The surface this binder covers is a mixed one: strands bearing leucines and small side chains, an acidic patch beside a short helix, and the start of a glycine-tipped tail. It belongs to ubiquitin-related modifier 1 from Yarrowia, and the binder is a helical miniprotein of 94 residues. Structures and outcomes alike are computed, so however reasonable an effect on binding sounds, it remains a prediction.

The target sequence is: MQITVEFSGGLETAFDGNKKHVLDVPEGSSVNWLLHHMVETLMPDHKREEGKNIFLQDESVRPGVLVLINDSDWELEGEDQYILQPRDVIIFASTLHGG

The binder starts as: SEEDEEEREELVETLDMYLKAADKRLEHFEKGDVDIRVLEGMLEILQNGISALRESEEKFGDFTEEELQALLETRDMERIYKRRIEEYEREQGQ

The predicted pose of the binder on its target:
């Protein structure tokens, strides 16, 4: 099934500067699965550890990152246990300034 | 430069997303749908946004009208959140 992931506020730096990604994911995948999938497939190999430090903490999204699932805050949707649906749009927003 | 303008606009857009989410979290908290930790998390997000605007001012100089508006609205929301969390804690820890 197809979903869209968007990054802003400096998070795109972990993904080679690409702000929008259209992904094909298995049906029944959780957001938790998606987080790990993005690390493995969308972060450049040589920057993966740096990218993980920007994006994740303790195997989940860093505190201070806002996650929207179809314009709804993931805190209202079950957080990383939300089960992805076809054509979901997931936005990760932060105010990172890692010069 | 054109890259500088894009960076400044993106920050304002991010703060707008923060403000919309902050309104919704507060609404749902007052309905009893989410617990106080959801507000505490949003307070941190708002504070990070304010810090990012201050860093942007140091980097680029005087605020645009949009940046100043975003700052004022975000500080307003931060103040609302601080007050509501303090009130909640007082109610719980009497």

Every mutation is in the binder, and each variant is built on the running best and compared with it.

We begin with p.Val38Ser and p.Glu55Gln, both in the second helix, which together are expected to hurt. Val38 rests against the target's Glu75, and serine trades that packing for a hydrogen bond, perhaps a poor exchange where water competes. Position 55 only grazes the target's tail either way.

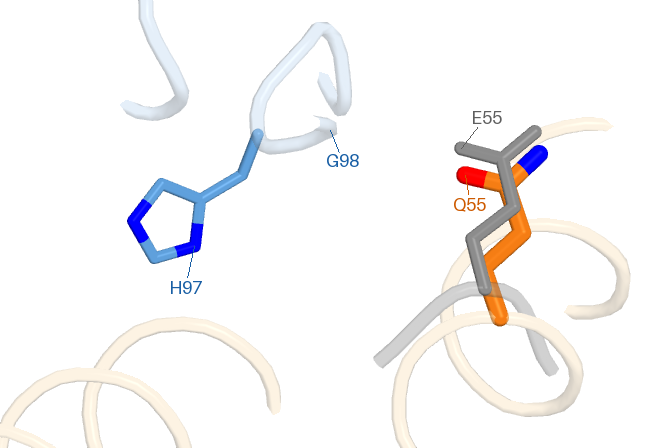
The site of p.Glu55Gln near the target's His97 and Gly98, with the old side chain gray, the new one orange and target residues blue. Throughout, dashed lines are the polar contacts of just the one model drawn; a bond that most other predictions lack is treated as absent in the text.

Combining p.Glu10Gln, p.Ala21Ile and p.Ala52Gly is also expected to hurt. In the first helix, Ile21 reaches beyond the target's Leu66 to Leu68 and Asp73. But neutral Gln10 gives up a salt bridge to the target's Lys19, and Gly52 largely lets go of its Thr95; those losses may outweigh the gain.

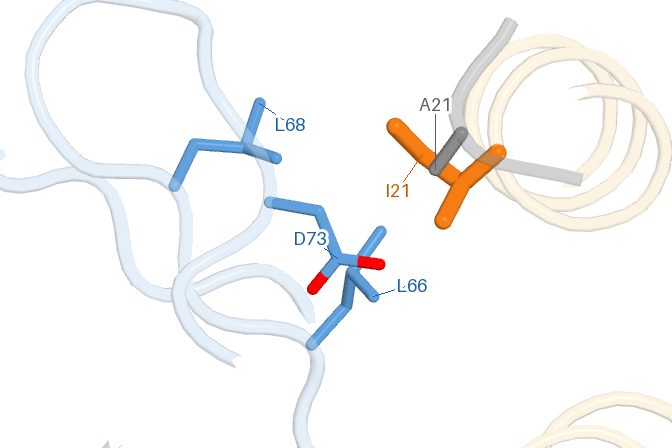
A close view of p.Ala21Ile with the target's Leu66, Leu68 and Asp73.

With p.Thr14Ile and p.Tyr18Val, the change is expected to help, and this variant becomes the running best. Thr14 hardly meets the target, whereas isoleucine settles onto its Ser8, Ala93 and Ser94. Valine surrenders the tyrosine's packing on the target's Leu66 and Thr95 and its hydrogen bond to the Thr95 backbone, so Ile14 is the likelier contributor.

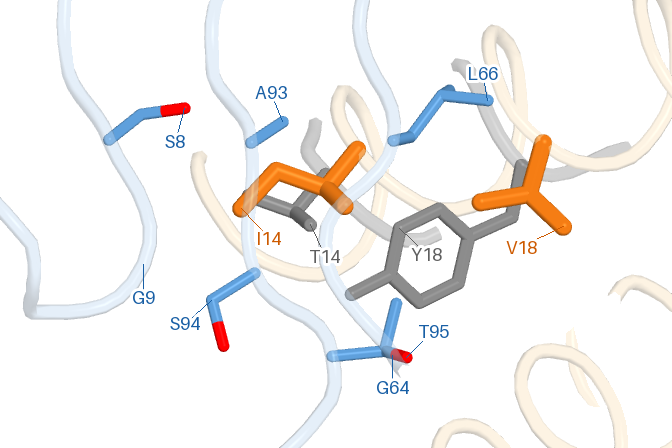
Mutations p.Thr14Ile and p.Tyr18Val beside the target's Ser8, Leu66, Ala93, Ser94 and Thr95.

Pairing p.Ile14Thr with p.Ile45Thr is expected to hurt badly. Thr14 hydrogen-bonds to the target's Ser8 and keeps Ala93 but loses Ser94, while Thr45, in the second helix, scarcely reaches the target's Gly64. Smaller, polar side chains probably cover these spots less well.

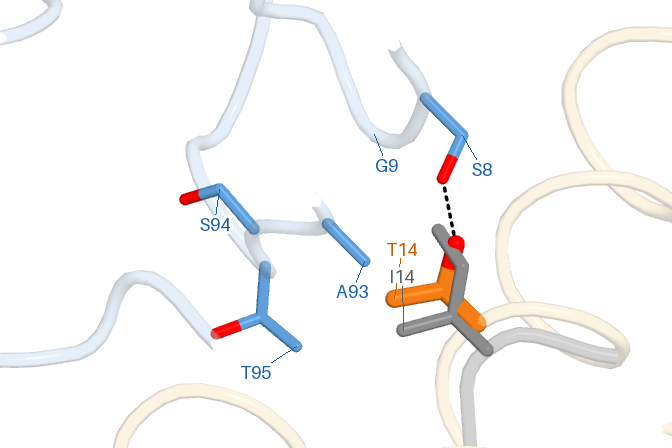
Mutation p.Ile14Thr against the target's Ser8, Ala93 and Ser94.

Next, p.Glu7Arg, p.Val18Phe, p.Asn48Asp and p.Glu58Arg are expected to help, and all are carried forward. Phenylalanine restores a ring at position 18, lying across the target's Leu66, Ser94 and Thr95 where valine fell short. Position 48 swaps packing on the target's Leu96 for a backbone hydrogen bond to Thr95, and positions 7 and 58 have no lasting contact. The ring is a plausible explanation, though it is not isolated.

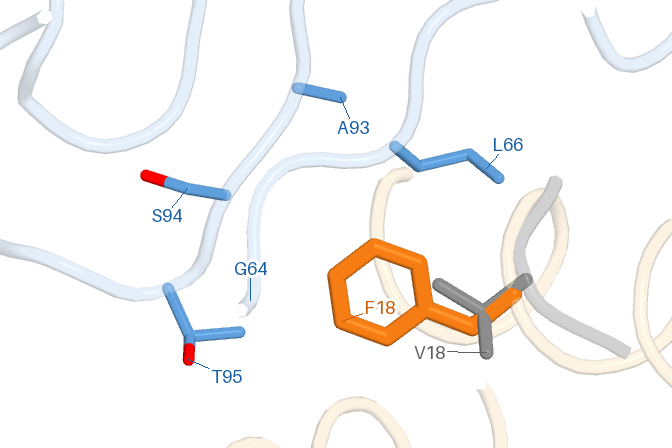
Mutation p.Val18Phe with the target's Leu66, Ser94 and Thr95.

The variant with p.Met17Leu and p.Phe18Leu is expected to hurt. Leu17 keeps methionine's contact with the target's Leu68, but Leu18 only brushes Leu66 and leaves Ser94 and Thr95. A greasy side chain apparently needs a ring's breadth to span this patch.

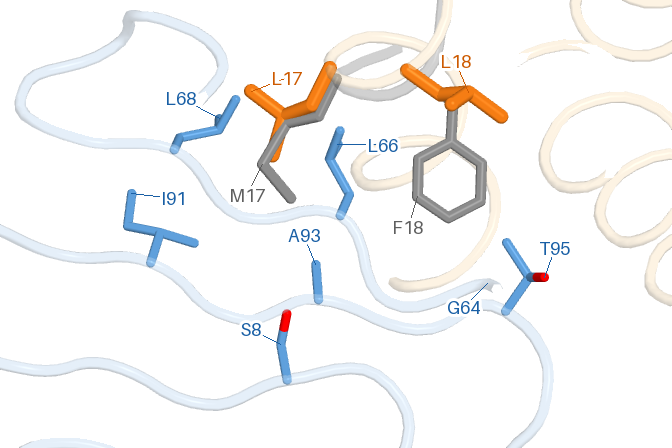
Mutations p.Phe18Leu and p.Met17Leu facing the target's Leu66, Leu68 and Thr95.

Little difference is expected from p.Ile45Met with p.Glu66Asp, so the running best stands. The longer methionine adds the target's Leu66 to the existing Gly64 contact, while the binder's position 66, in the third helix, stays clear of the interface. The extra packing brings no evident gain.

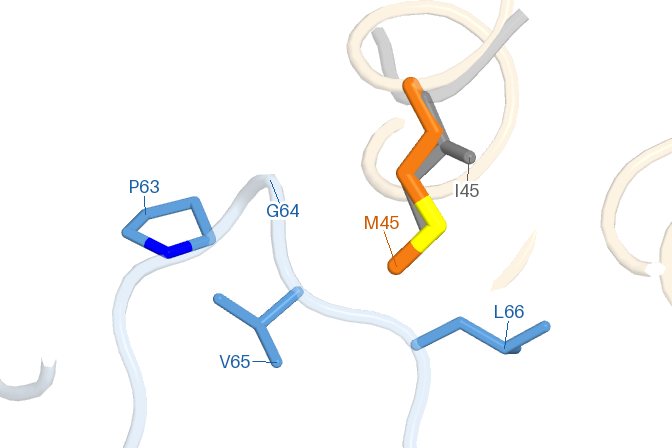
Mutation p.Ile45Met beside the target's Gly64 and Leu66.

Together, p.Ile14Thr, p.Asp48Asn and p.Phe60Tyr are expected to hurt. Thr14 replaces packing on the target's Ser8 with hydrogen bonds to that residue and the Gly9 backbone. Asn48 retains its backbone bond and position 60 stays out of contact, so suspicion falls on the threonine.

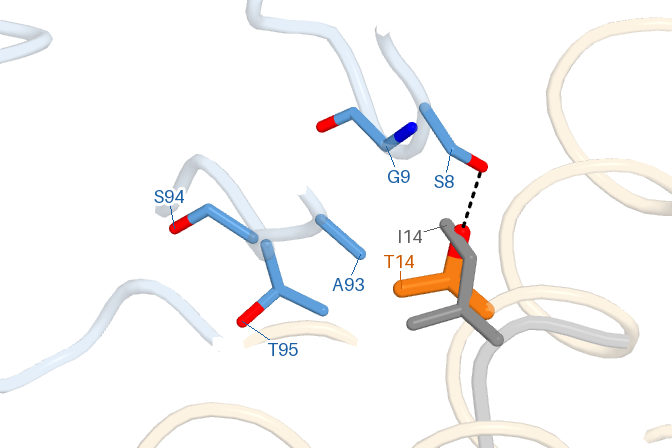
Mutation p.Ile14Thr near the target's Ser8 and Gly9.

The set p.Glu10Lys, p.Phe18Leu, p.Lys24Arg and p.Asp48Ala is expected to hurt a great deal. Reversing the charge at position 10 removes the salt bridge to the target's Lys19 and a hydrogen bond to its Gly9 backbone. Leu18 again falls short, Ala48 loses the bond to the target's Thr95, and position 24 remains marginal.

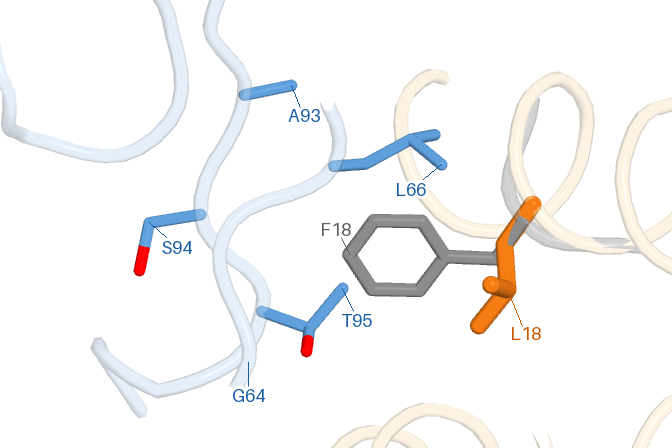
Mutation p.Phe18Leu opposite the target's Leu66, Ser94 and Thr95.

We see another variant expected to hurt severely in p.Glu10Met, p.Ile14Val, p.Arg25Gly and p.Val34Ile. The binder cannot be placed reliably, so the new contacts are unknown. Both Glu10 and Arg25, which pairs with the target's Asp73, lose their charges, and glycine may also loosen the first helix.

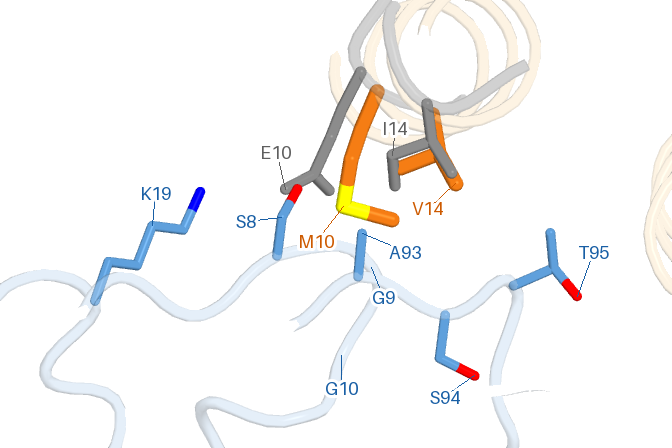
The sites of p.Ile14Val and p.Glu10Met with the target's Ser8, Gly9 and Lys19.

Taken together, p.Arg8Leu, p.Met42Ile and p.Glu44Gly are expected to hurt. Contacts explain little: position 8 has no steady partner, position 42 skims the target's Leu66 and Asp73 either way, and Gly44 loses only a faint touch on its Pro63 and Gly64. Glycine might destabilize the second helix.

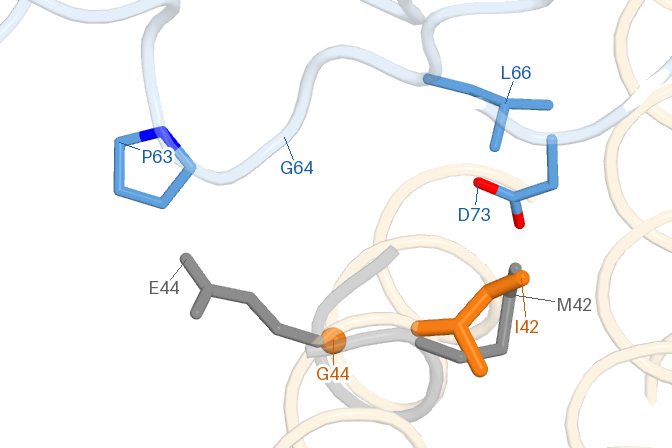
Mutations p.Met42Ile and p.Glu44Gly near the target's Pro63, Gly64, Leu66 and Asp73.

Introducing p.Met17Trp, p.Lys24Val and p.Glu44Met is expected to hurt substantially. Yet tryptophan extends from the target's Leu68 to Ile91 and Ala93, and the other positions had little contact to lose. The contacts do not account for this, though the bulky ring may fit awkwardly.

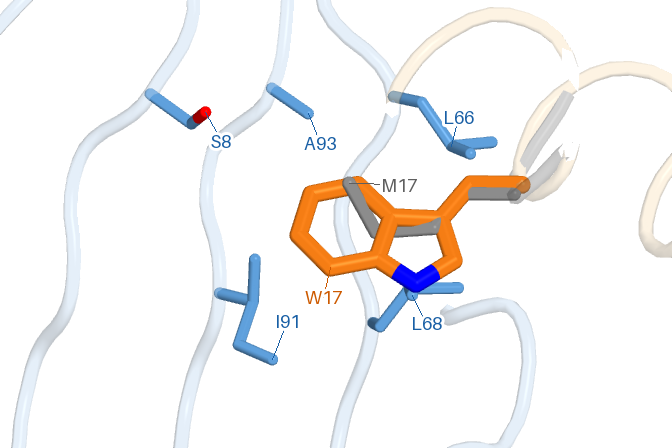
Mutation p.Met17Trp against the target's Leu68, Ile91 and Ala93.

The pair p.Arg25Glu and p.Ile45Val is expected to hurt sharply. Arg25 lies along the target's Asp73 and Glu75 and forms a salt bridge with Asp73; glutamate instead brings negative charge up against that aspartate. Since Val45 still meets the target's Gly64, repulsion is the likelier cause.

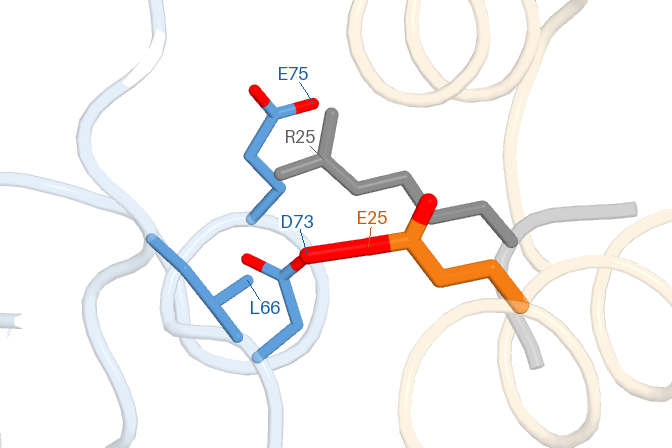
Mutation p.Arg25Glu facing the target's Asp73 and Glu75.

Making p.Arg7Lys, p.Glu10Trp, p.Ala21Lys and p.Asp48Glu is expected to hurt greatly, and leaves the binder's placement uncertain. Tryptophan cannot supply the salt bridge to the target's Lys19, and lysine puts a long, charged chain where Ala21 sat against the target's Leu66. Either could be disruptive.

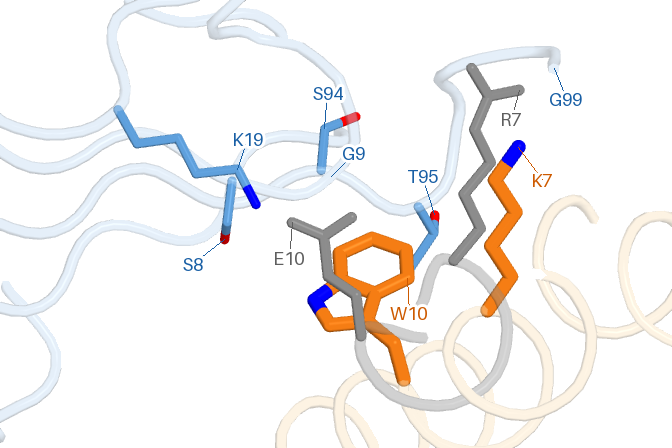
The sites of p.Glu10Trp and p.Arg7Lys with the target's Ser8, Gly9 and Lys19.

With p.Arg7Asn, p.Glu10Thr, p.Ala21His and p.His28Leu, the combination is expected to hurt. His21 reaches the target's Leu68 as well as Leu66, Leu28 keeps the Leu76 contact, and position 7 stays free. Thr10, however, abandons the target's Lys19, and once more added packing does not seem to compensate.

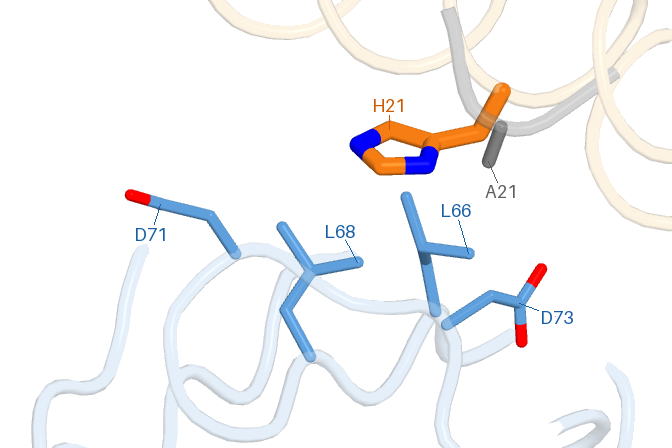
Mutation p.Ala21His beside the target's Leu66 and Leu68.

For p.Arg7Ala, p.Met17Leu, p.Asp48Asn and p.Phe63Leu, essentially no change is expected. Leu17 sits more lightly on the target's Leu68, Asn48 preserves the backbone bond to its Thr95, and binder positions 7 and 63 remain unengaged. This tolerance suggests that Leu17 and Asn48 were not the main liabilities earlier.

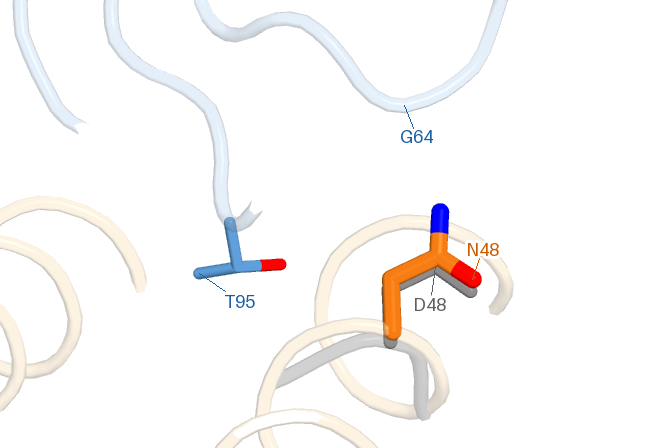
Mutation p.Asp48Asn near the target's Gly64 and Thr95.

The trio p.Glu6Ala, p.Val34Leu and p.Ile45Met is expected to help, and becomes the running best. In the loop after the first helix, Leu34 rests on the target's Leu76, which valine hardly reached. Met45 again spans the target's Gly64 and Leu66, and position 6 has no steady partner. Because Met45 brought no clear gain earlier, the leucine pairing is an attractive, unproven explanation.

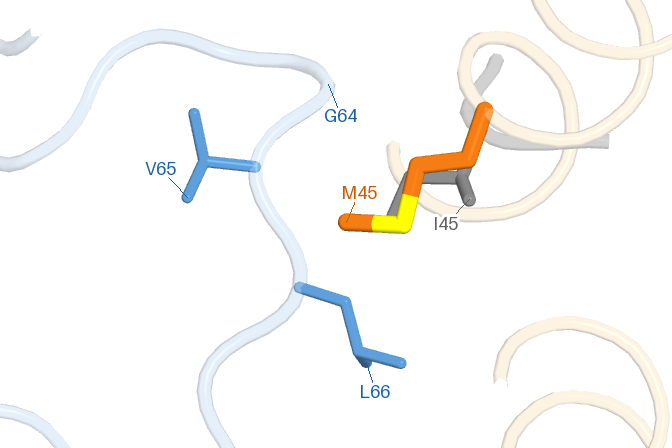
Mutation p.Ile45Met with the target's Gly64, Val65 and Leu66.

Now p.Glu10Ile, p.Ile14Phe and p.Arg25Ser are expected to hurt heavily, and no dependable binding arrangement emerges. The charged partners of the target's Lys19 and Asp73 both disappear, and phenylalanine may be too large for the space Ile14 fills. We cannot separate these effects.

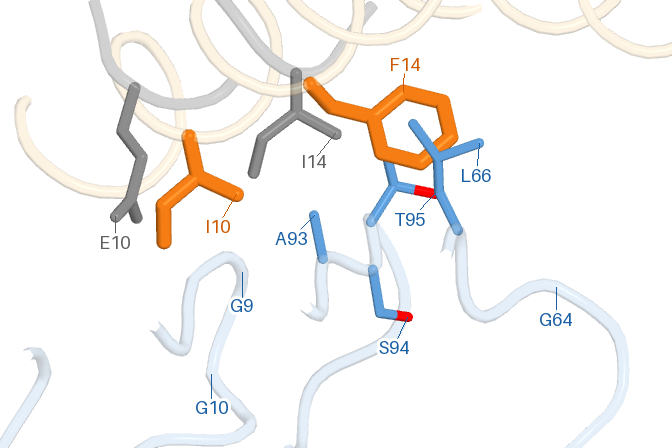
The sites of p.Ile14Phe and p.Glu10Ile with the target's Gly9, Ala93 and Ser94.

The mutations p.Asp4Glu, p.Ala6Glu and p.Ile14Thr are expected to hurt. Position 4 stays off the target and Glu6 just grazes its Lys19. Thr14 hydrogen-bonds to the target's Ser8 and keeps Ser94 but loses Ala93, again suggesting that nonpolar packing serves better here.

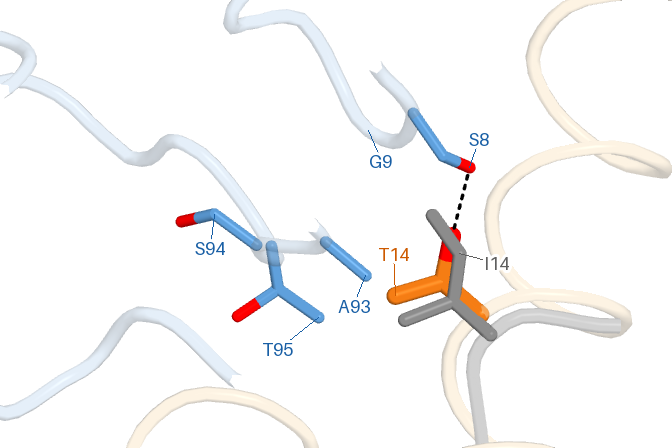
Mutation p.Ile14Thr beside the target's Ser8, Ala93 and Ser94.

The best design overall carries p.Glu6Ala, p.Glu7Arg, p.Thr14Ile, p.Tyr18Phe, p.Val34Leu, p.Ile45Met, p.Asn48Asp and p.Glu58Arg relative to the start. It is predicted to be far better than the starting binder, with a confidently modelled interface.

Its sequence is: SEEDEARREELVEILDMFLKAADKRLEHFEKGDLDIRVLEGMLEMLQDGISALRESERKFGDFTEEELQALLETRDMERIYKRRIEEYEREQGQ

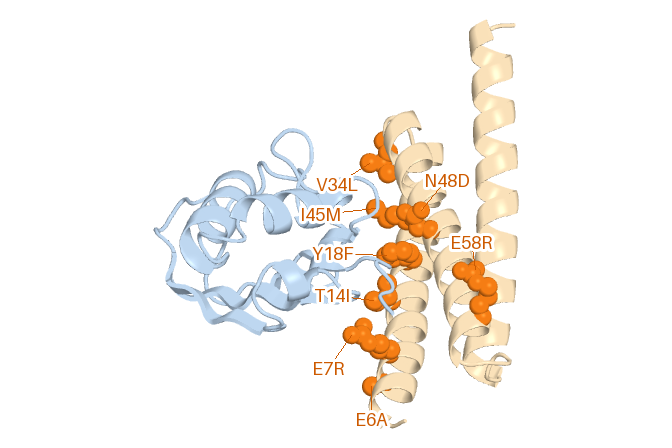
The final complex, with the target pale blue, the binder pale orange and side chains that differ from the start as orange spheres.

So what does this target want? The predictions favor a nonpolar center: binder Ile14 over the target's Ser8, Ala93 and Ser94, and an aromatic ring at 18 across its Leu66, Ser94 and Thr95. Around these, they favor methionine or leucine at 17, alanine at 21, and methionine or isoleucine at 45. At the edges, binder Leu34 and His28 cover the target's Leu76, and Val38 meets its Glu75. They also favor complementary charges on either side, with binder Glu10 facing the target's Lys19 and binder Arg25 facing its Asp73.

Although mutations always came in groups, the predictions argue against removing or reversing those charges, putting threonine at 14, shrinking the ring at 18 to leucine, or introducing glycine into the helices. Added bulk at 17 or 21 also deserves caution, since reaching more of the target does not by itself improve the predicted binding.